# A minibinder for a bacterial thioesterase superfamily protein

The target is a bacterial member of the thioesterase superfamily.

Target sequence: MTLQPGLTGTATLVVAEADTALFLGSGDVPVLATPKVVLLAEQAAVSACDGHLPEGRTTVGYRVQLDHLAPTATGGSVTAEATLRTIEGRRLTFVVSVKDHRGLVAAGRLTRVVVERDRFLGNAGGE

Starting binder: DEEHEEYVREMSKKYISVLRFALEEMPEVAKEAEEGADLESAAKVFSALLRIYLDTAESYRKFLKRSQ

Folding the sequences together gives this model.
Amino acid sequence: MTLQPGLTGTATLVVAEADTALFLGSGDVPVLATPKVVLLAEQAAVSACDGHLPEGRTTVGYRVQLDHLAPTATGGSVTAEATLRTIEGRRLTFVVSVKDHRGLVAAGRLTRVVVERDRFLGNAGGE
Amino acid sequence: DEEHEEYVREMSKKYISVLRFALEEMPEVAKEAEEGADLESAAKVFSALLRIYLDTAESYRKFLKRSQ
């Protein structure tokens, strides 16, 4: 399988109390936390690559450039969509959006890097 | 009041930043297609950016309406 621009992935979350800024400690308001929005967008990007990477390869996070524009209450359903925009060597740039029933929740870019999984893990544990 | 006006200005900067991102990226996709990039791939990327632009514009209009 081969990566190419235009690959798209999605991820969906129904906001639970455990997903809120209040619960996670990233704020004191019971709405979907920004770290969870970032996670959902990254999950969409991982989904876009699924089945398109050589055996032994994976992607790791590199840079997040998202604007979180609107709050989502508990019980709300949010969907992230990530579309592969650019491949520069091992660097993958995705354009991303996150929406709920009211409209746009977040948008921007994610960058991930293709790595050899075993070598990358060795570097994290290495000296 | 002054606190509300400042909030509206700061949020507007965010909406405008997303709009600019989409508007600036779309011509680059089109140029790549003209220069020989795969047309189906280019169309998918362009479509995603156009959707982001349109959704952001609608959300911004709604935000401004809610804010007076």

All structures and binding effects here are computed predictions, with no experimental measurement behind them.

## The target's strands around Val95 and Arg85

Round 1 gives the binder isoleucine in place of Val29 and arginine in place of Ile52. With these mutations, predicted binding appears greatly diminished. In the parent sequence, the best design so far, Val29 rests on target Arg85, and Ile52 on target Val95 and Ser97. The variant cannot be placed reliably on the target. A long, charged arginine probably suits that partly nonpolar site poorly, though either mutation could contribute.

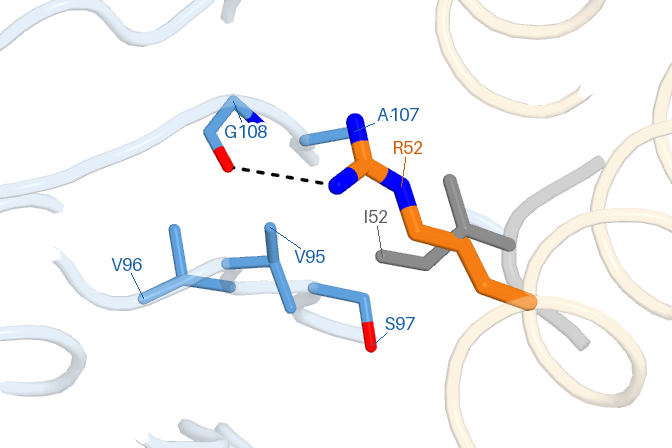
Arginine in place of Ile52 near target Val95 and Ser97, with the old side chain gray, the new one orange and target residues blue. The close-ups each come from a single predicted structure, whose polar contacts are dashed; a bond that most other predictions lack is treated as absent in the text.

Round 2 puts leucine in place of both Val18 and Glu32, and asparagine in place of Ser59. What this does to predicted binding is reduce it sharply. Leu18 adds contact with target Leu69, and Asn59 keeps the hydrogen bond to the backbone of target Leu104. However, uncharged Leu32 gives up the salt bridge to target Arg85, and binder Thr56 comes away from target Leu104. These losses may outweigh the gain.

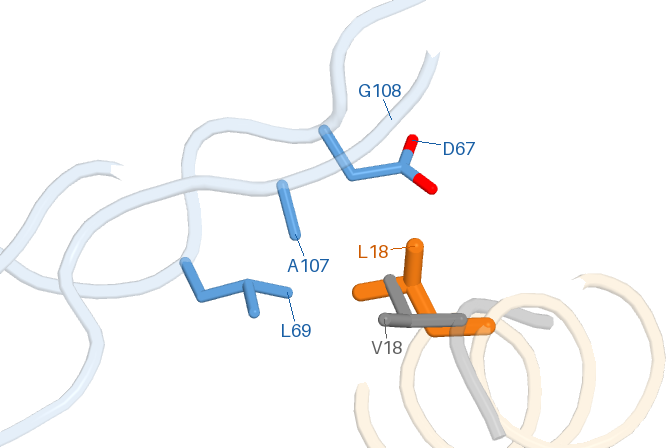
Leucine in place of Val18, with target Asp67, Leu69 and Ala107.

Round 3 tries glutamine in place of Val29 and valine in place of Ile52. The prediction against this target: unfavorable. Gln29 only grazes target Arg85, and Val52, one carbon shorter than isoleucine, only grazes target Val95 and Ser97. Binder Asp55 also stops packing against target Lys99, suggesting a generally looser fit.

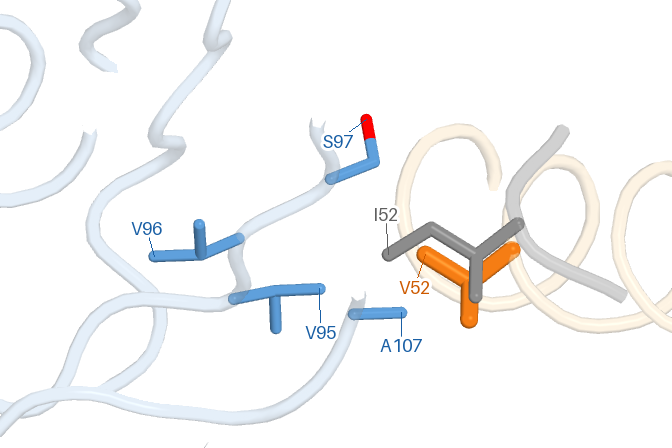
Valine in place of Ile52, with target Val95, Ser97 and Ala107.

## Contacts at target Pro5, Leu104 and Leu69

Round 4 introduces glutamine in place of Ser41 and leucine in place of Ala57. In their presence, modelled binding appears enhanced. Ser41 touches target Pro5 and hydrogen-bonds to its backbone; the longer Gln41 loses that bond but lies against both Gln4 and Pro5 of the target. Position 57 makes no lasting target contact, though an indirect contribution is possible. Both mutations enter the parent sequence.

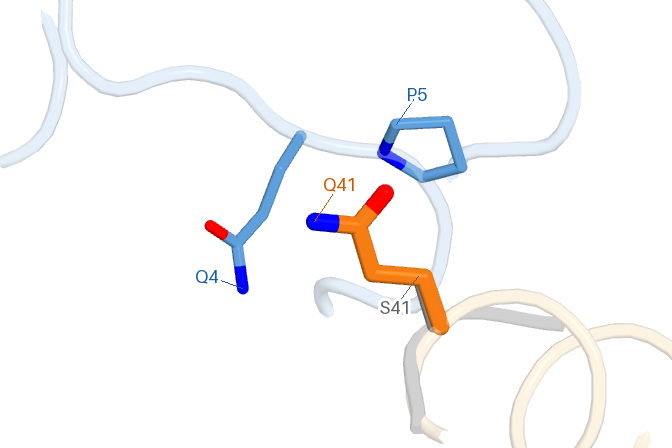
Glutamine in place of Ser41, with target Gln4 and Pro5.

Round 5 puts tyrosine in place of Ser17, glutamine in place of Asp55 and valine in place of Ser59. Their effect, relative to the parent sequence, is to reduce predicted binding. Position 17 still only brushes target Asp67. Neutral Gln55 touches target Lys99 without the salt bridge, and Val59, lacking a hydroxyl, trades the hydrogen bond to target Leu104 for packing. The new contacts may not repay the lost polar ones.

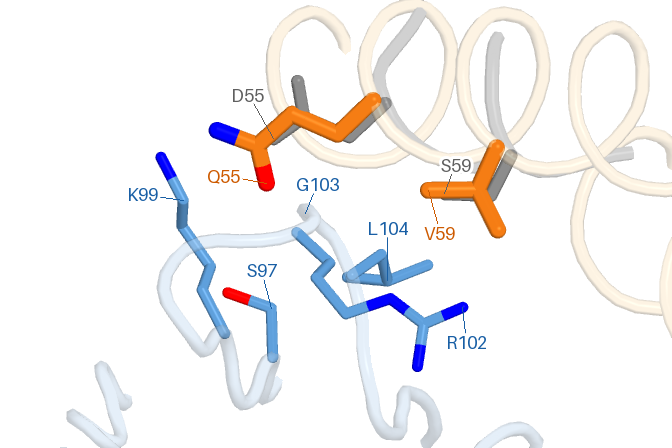
Glutamine in place of Asp55 and valine in place of Ser59, with target Lys99, Gly103 and Leu104.

Round 6 tries arginine in place of Glu5, leucine in place of Lys14 and valine in place of Pro27. The computed verdict: favorable. Only position 14 steadily touches the target, meeting its Leu69 before and after. Leucine is plausibly a better partner for that nonpolar side chain, while removing proline may steady the binder's first helix. These effects cannot be separated, and all three mutations are kept.

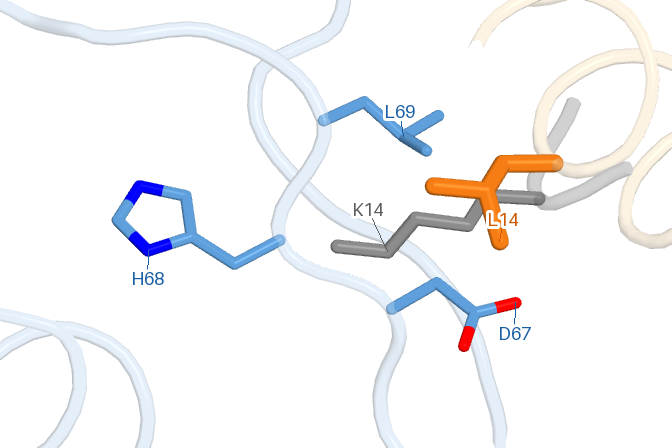
Leucine in place of Lys14, with target Asp67, His68 and Leu69.

Round 7 introduces tyrosine in place of Arg51 and phenylalanine in place of Ser59. With this pair, predicted binding appears much diminished. Tyr51 loses the salt bridge to target Glu81. Phe59 reaches target Ala70 but forfeits the hydrogen bond to target Leu104, and binder Leu14 leaves target Leu69. Aromatic bulk seems a poor substitute for these polar pairings.

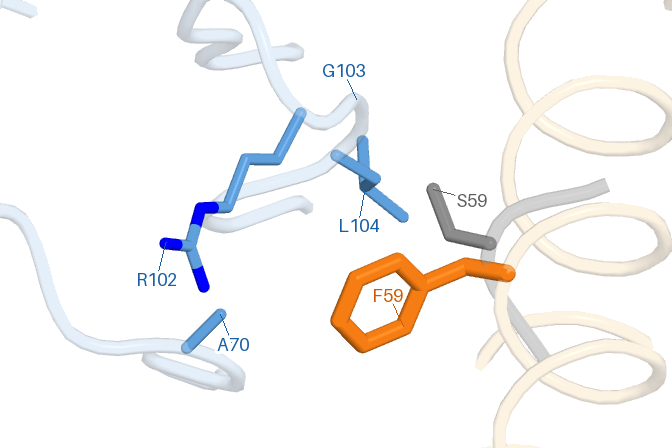
Phenylalanine in place of Ser59, with target Ala70 and Leu104.

## Across the target's sheet and its charged residues

Round 8 puts phenylalanine in place of Leu14, leucine in place of Ala48 and aspartate in place of Thr56. What they do to modelled binding is reduce it severely. The parent residues meet target Leu69, Thr83 and Leu104, respectively, but the variant has no dependable bound arrangement. Crowding at position 48, or a charge beside target Leu104, could be responsible.

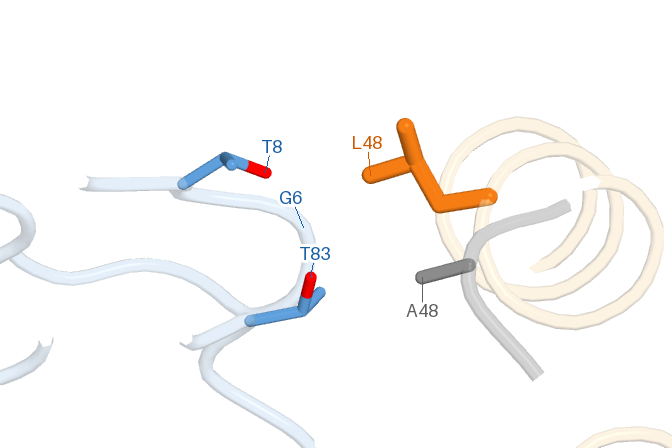
Leucine in place of Ala48, with target Gly6, Thr8 and Thr83.

Round 9 tries glutamine in place of Tyr15, lysine in place of Glu25 and valine in place of Ile52. The prediction: strongly unfavorable. No convincing complex emerges. In the parent sequence, Glu25 forms salt bridges with target Arg85 and Arg109, both of which would probably repel lysine. The other mutations also shrink side chains that rest on the target's Leu69 and its Val95 and Ser97 patch.

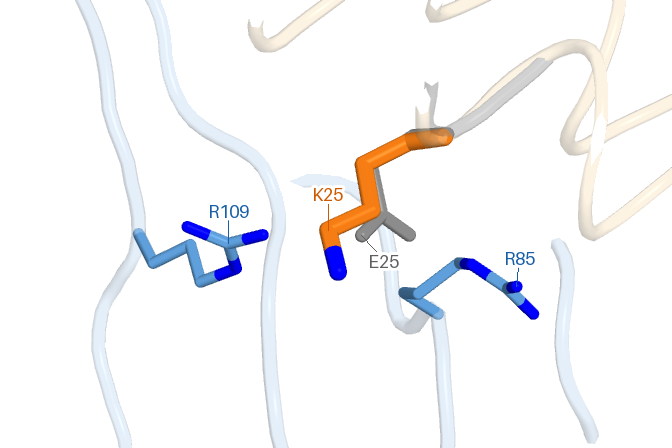
Lysine in place of Glu25, overlaid on the parent's pose, with target Arg85 and Arg109.

Round 10 introduces histidine in place of Lys44, arginine in place of Ser59 and glutamate in place of Arg66. In their presence, computed binding appears diminished. His44 still touches target Gly6, Arg59 keeps its backbone hydrogen bond and adds a salt bridge to target Asp100, and Glu66 turns a like-charge encounter with target Arg102 into another bridge. Yet binder Leu14 and Ile52 lose target Leu69 and Val95, respectively. Nonpolar packing may matter more than the added charge pairs.

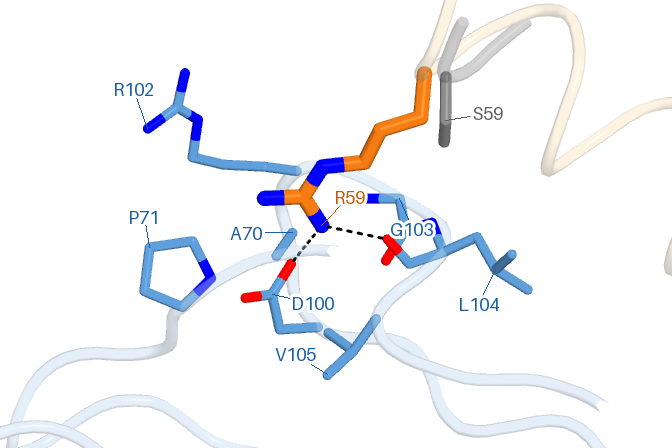
Arginine in place of Ser59, with target Asp100, Arg102, Gly103 and Leu104.

## The binder's helices, on and off the contact face

Round 11 puts alanine in place of Glu34, glutamine in place of Glu35 and glycine in place of Arg61. Their effect on predicted binding is to improve it. None of these positions holds a steady target contact before or after, so contacts do not explain the gain. All three join the parent sequence.

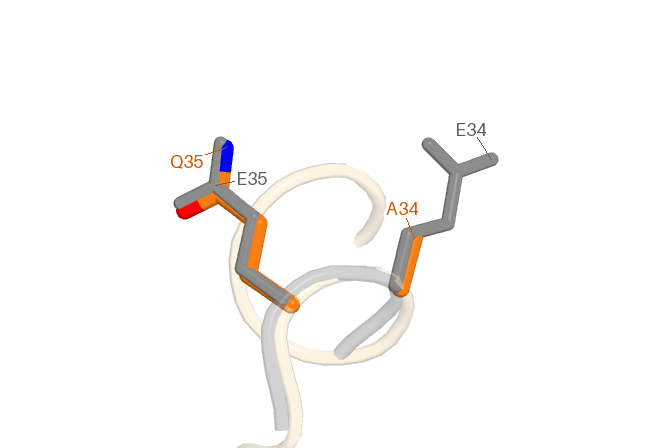
Alanine in place of Glu34 and glutamine in place of Glu35, with no target residue near enough to draw.

Round 12 tries arginine in place of Glu25 and glutamine in place of both Lys44 and Asp55. The modelled result: highly unfavorable. The variant's position on the target is uncertain. Arg25 would bring positive charge to target Arg85 and Arg109, Gln55 cannot form the salt bridge to target Lys99, and Gln44 alters the side chain lying on target Gly6. As in round 9, charge reversal is a likely contributor.

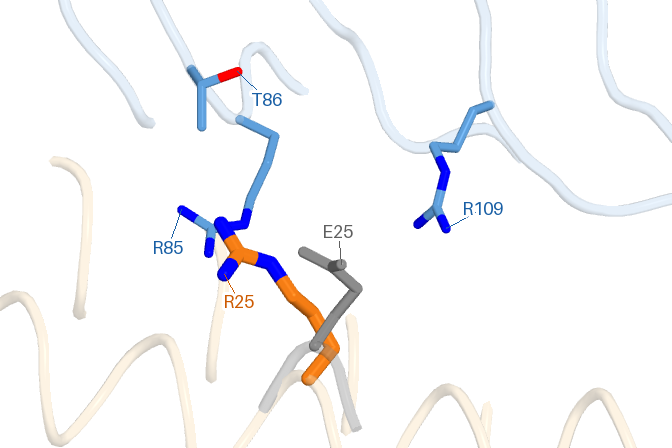
Arginine in place of Glu25, overlaid on the parent's pose, with target Arg85 and Arg109.

Round 13 introduces alanine in place of both Glu10 and Thr56, and glutamine in place of Met11. With these mutations, predicted binding appears essentially unaffected. Met11 only skims target Leu69, whereas the amide of Gln11 hydrogen-bonds to its backbone. The smaller Ala56 loses most contact with target Leu104, and position 10 stays off the interface. The parent sequence stands.

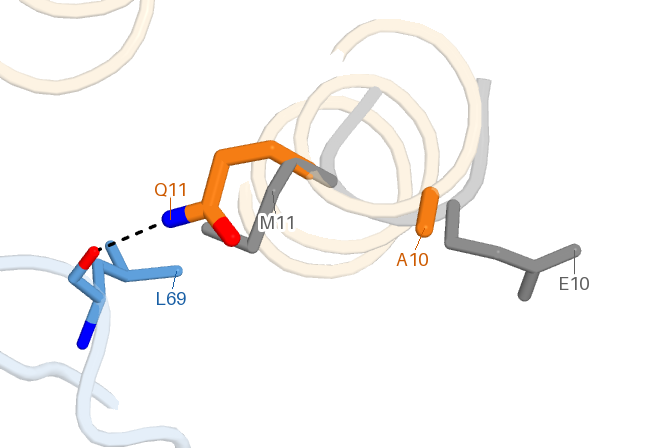
Glutamine in place of Met11 and alanine in place of Glu10, with target Leu69.

Round 14 pairs glutamine in place of Met11 with glycine in place of Ala43. What this does to modelled binding is essentially nothing. The hydrogen bond to target Leu69 reappears, while position 43 has no stable target partner. In both Gln11 variants, binder Val18 shifts from target Asp67 to target Ala107. The new bond may gain little because it replaces bonds to water. Neither mutation is kept.

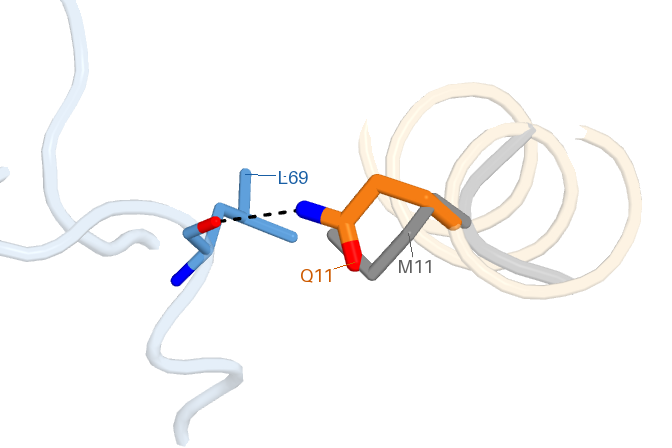
Glutamine in place of Met11, with target Leu69.

Round 15 tries isoleucine in place of Gln41 and valine in place of Ile52. The computed effect: unfavorable. Ile41 retains target Pro5 but loses target Gln4, Val52 scarcely reaches target Ser97, and binder Val45 comes off target Arg85. Shorter side chains again seem to loosen the fit.

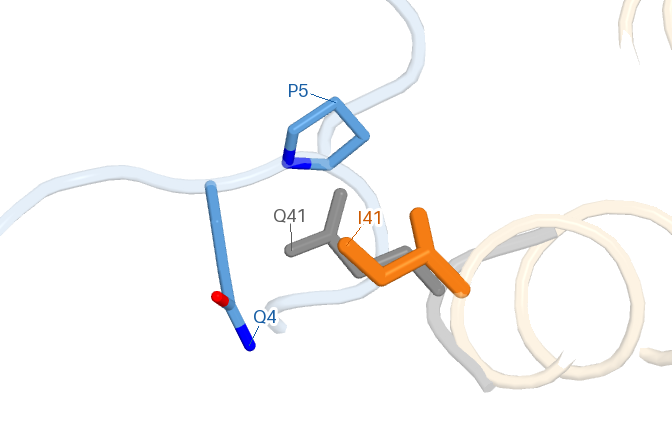
Isoleucine in place of Gln41, with target Gln4 and Pro5.

Round 16 puts serine in place of Asp1, alanine in place of Leu23 and proline in place of Asp38. In their presence, predicted binding appears about the same. Positions 1 and 38 lie in loops and position 23 in the first helix. None engages the target steadily in either form, which fits the outcome, and the parent sequence is retained.

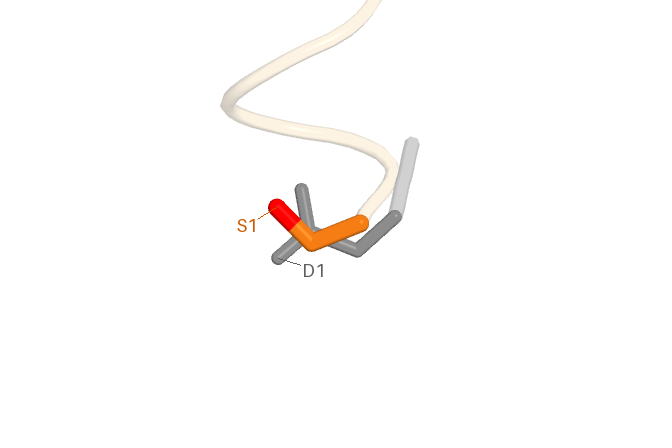
Serine in place of Asp1, with no target residue near enough to draw.

Round 17 introduces valine in place of Glu28, glutamate in place of Ile52 and asparagine in place of Asp55. Their effect on expected binding is to reduce it greatly. No reliable complex is found. Glu28 only brushes target Arg85 in the parent sequence, so likelier causes are placing a charge where Ile52 meets target Ser97 and removing the charge that pairs with target Lys99.

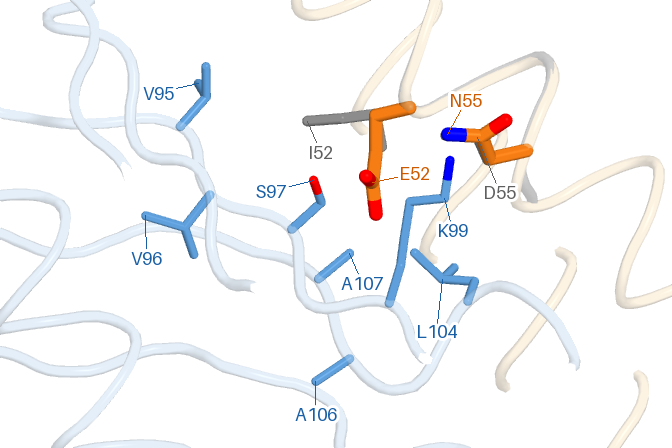
Glutamate in place of Ile52 and asparagine in place of Asp55, overlaid on the parent's pose, with target Val95, Ser97 and Lys99.

## The whole interface

The best design carries the mutations of rounds 4, 6 and 11, and is predicted to bind far better than the starting binder.

Final sequence: DEEHREYVREMSKLYISVLRFALEEMVEVAKEAAQGADLEQAAKVFSALLRIYLDTLESYGKFLKRSQ

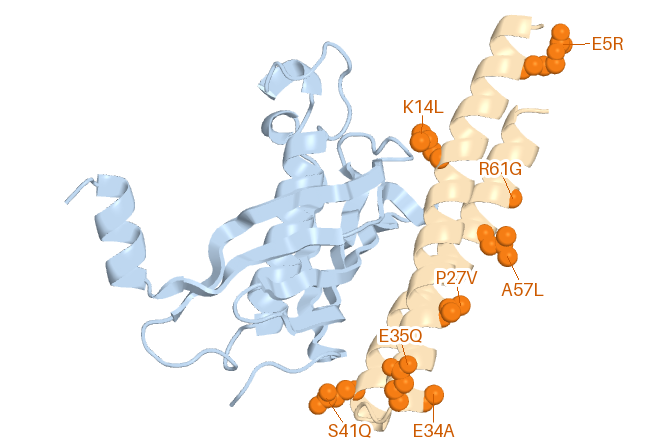
The final complex, with the target pale blue, the binder pale orange and side chains that differ from the start as orange spheres.

The predictions favor two helices laying nonpolar side chains across the target: Leu14 and Tyr15 on its Leu69, Phe21 and Leu49 on its Val95, Ile52 on its Ser97, and a small Ala48 on its Thr83. Around these, they favor complementary charges: binder Glu25 and Glu32 at target Arg85, with Glu25 also reaching target Arg109, binder Asp55 at target Lys99, and binder Arg51 at target Glu81. Polar side chains complete the fit, with binder Gln41 spanning target Gln4 and Pro5, and binder Ser59 hydrogen-bonding to the backbone of target Leu104.

Because the mutations come in groups, each preference is an inference. Still, the predictions consistently disfavor variants that shorten or charge Ile52, make position 25 positive, neutralize Asp55 or enlarge Ser59. They favor preserving the existing packing and charge pairs over adding contacts at their expense.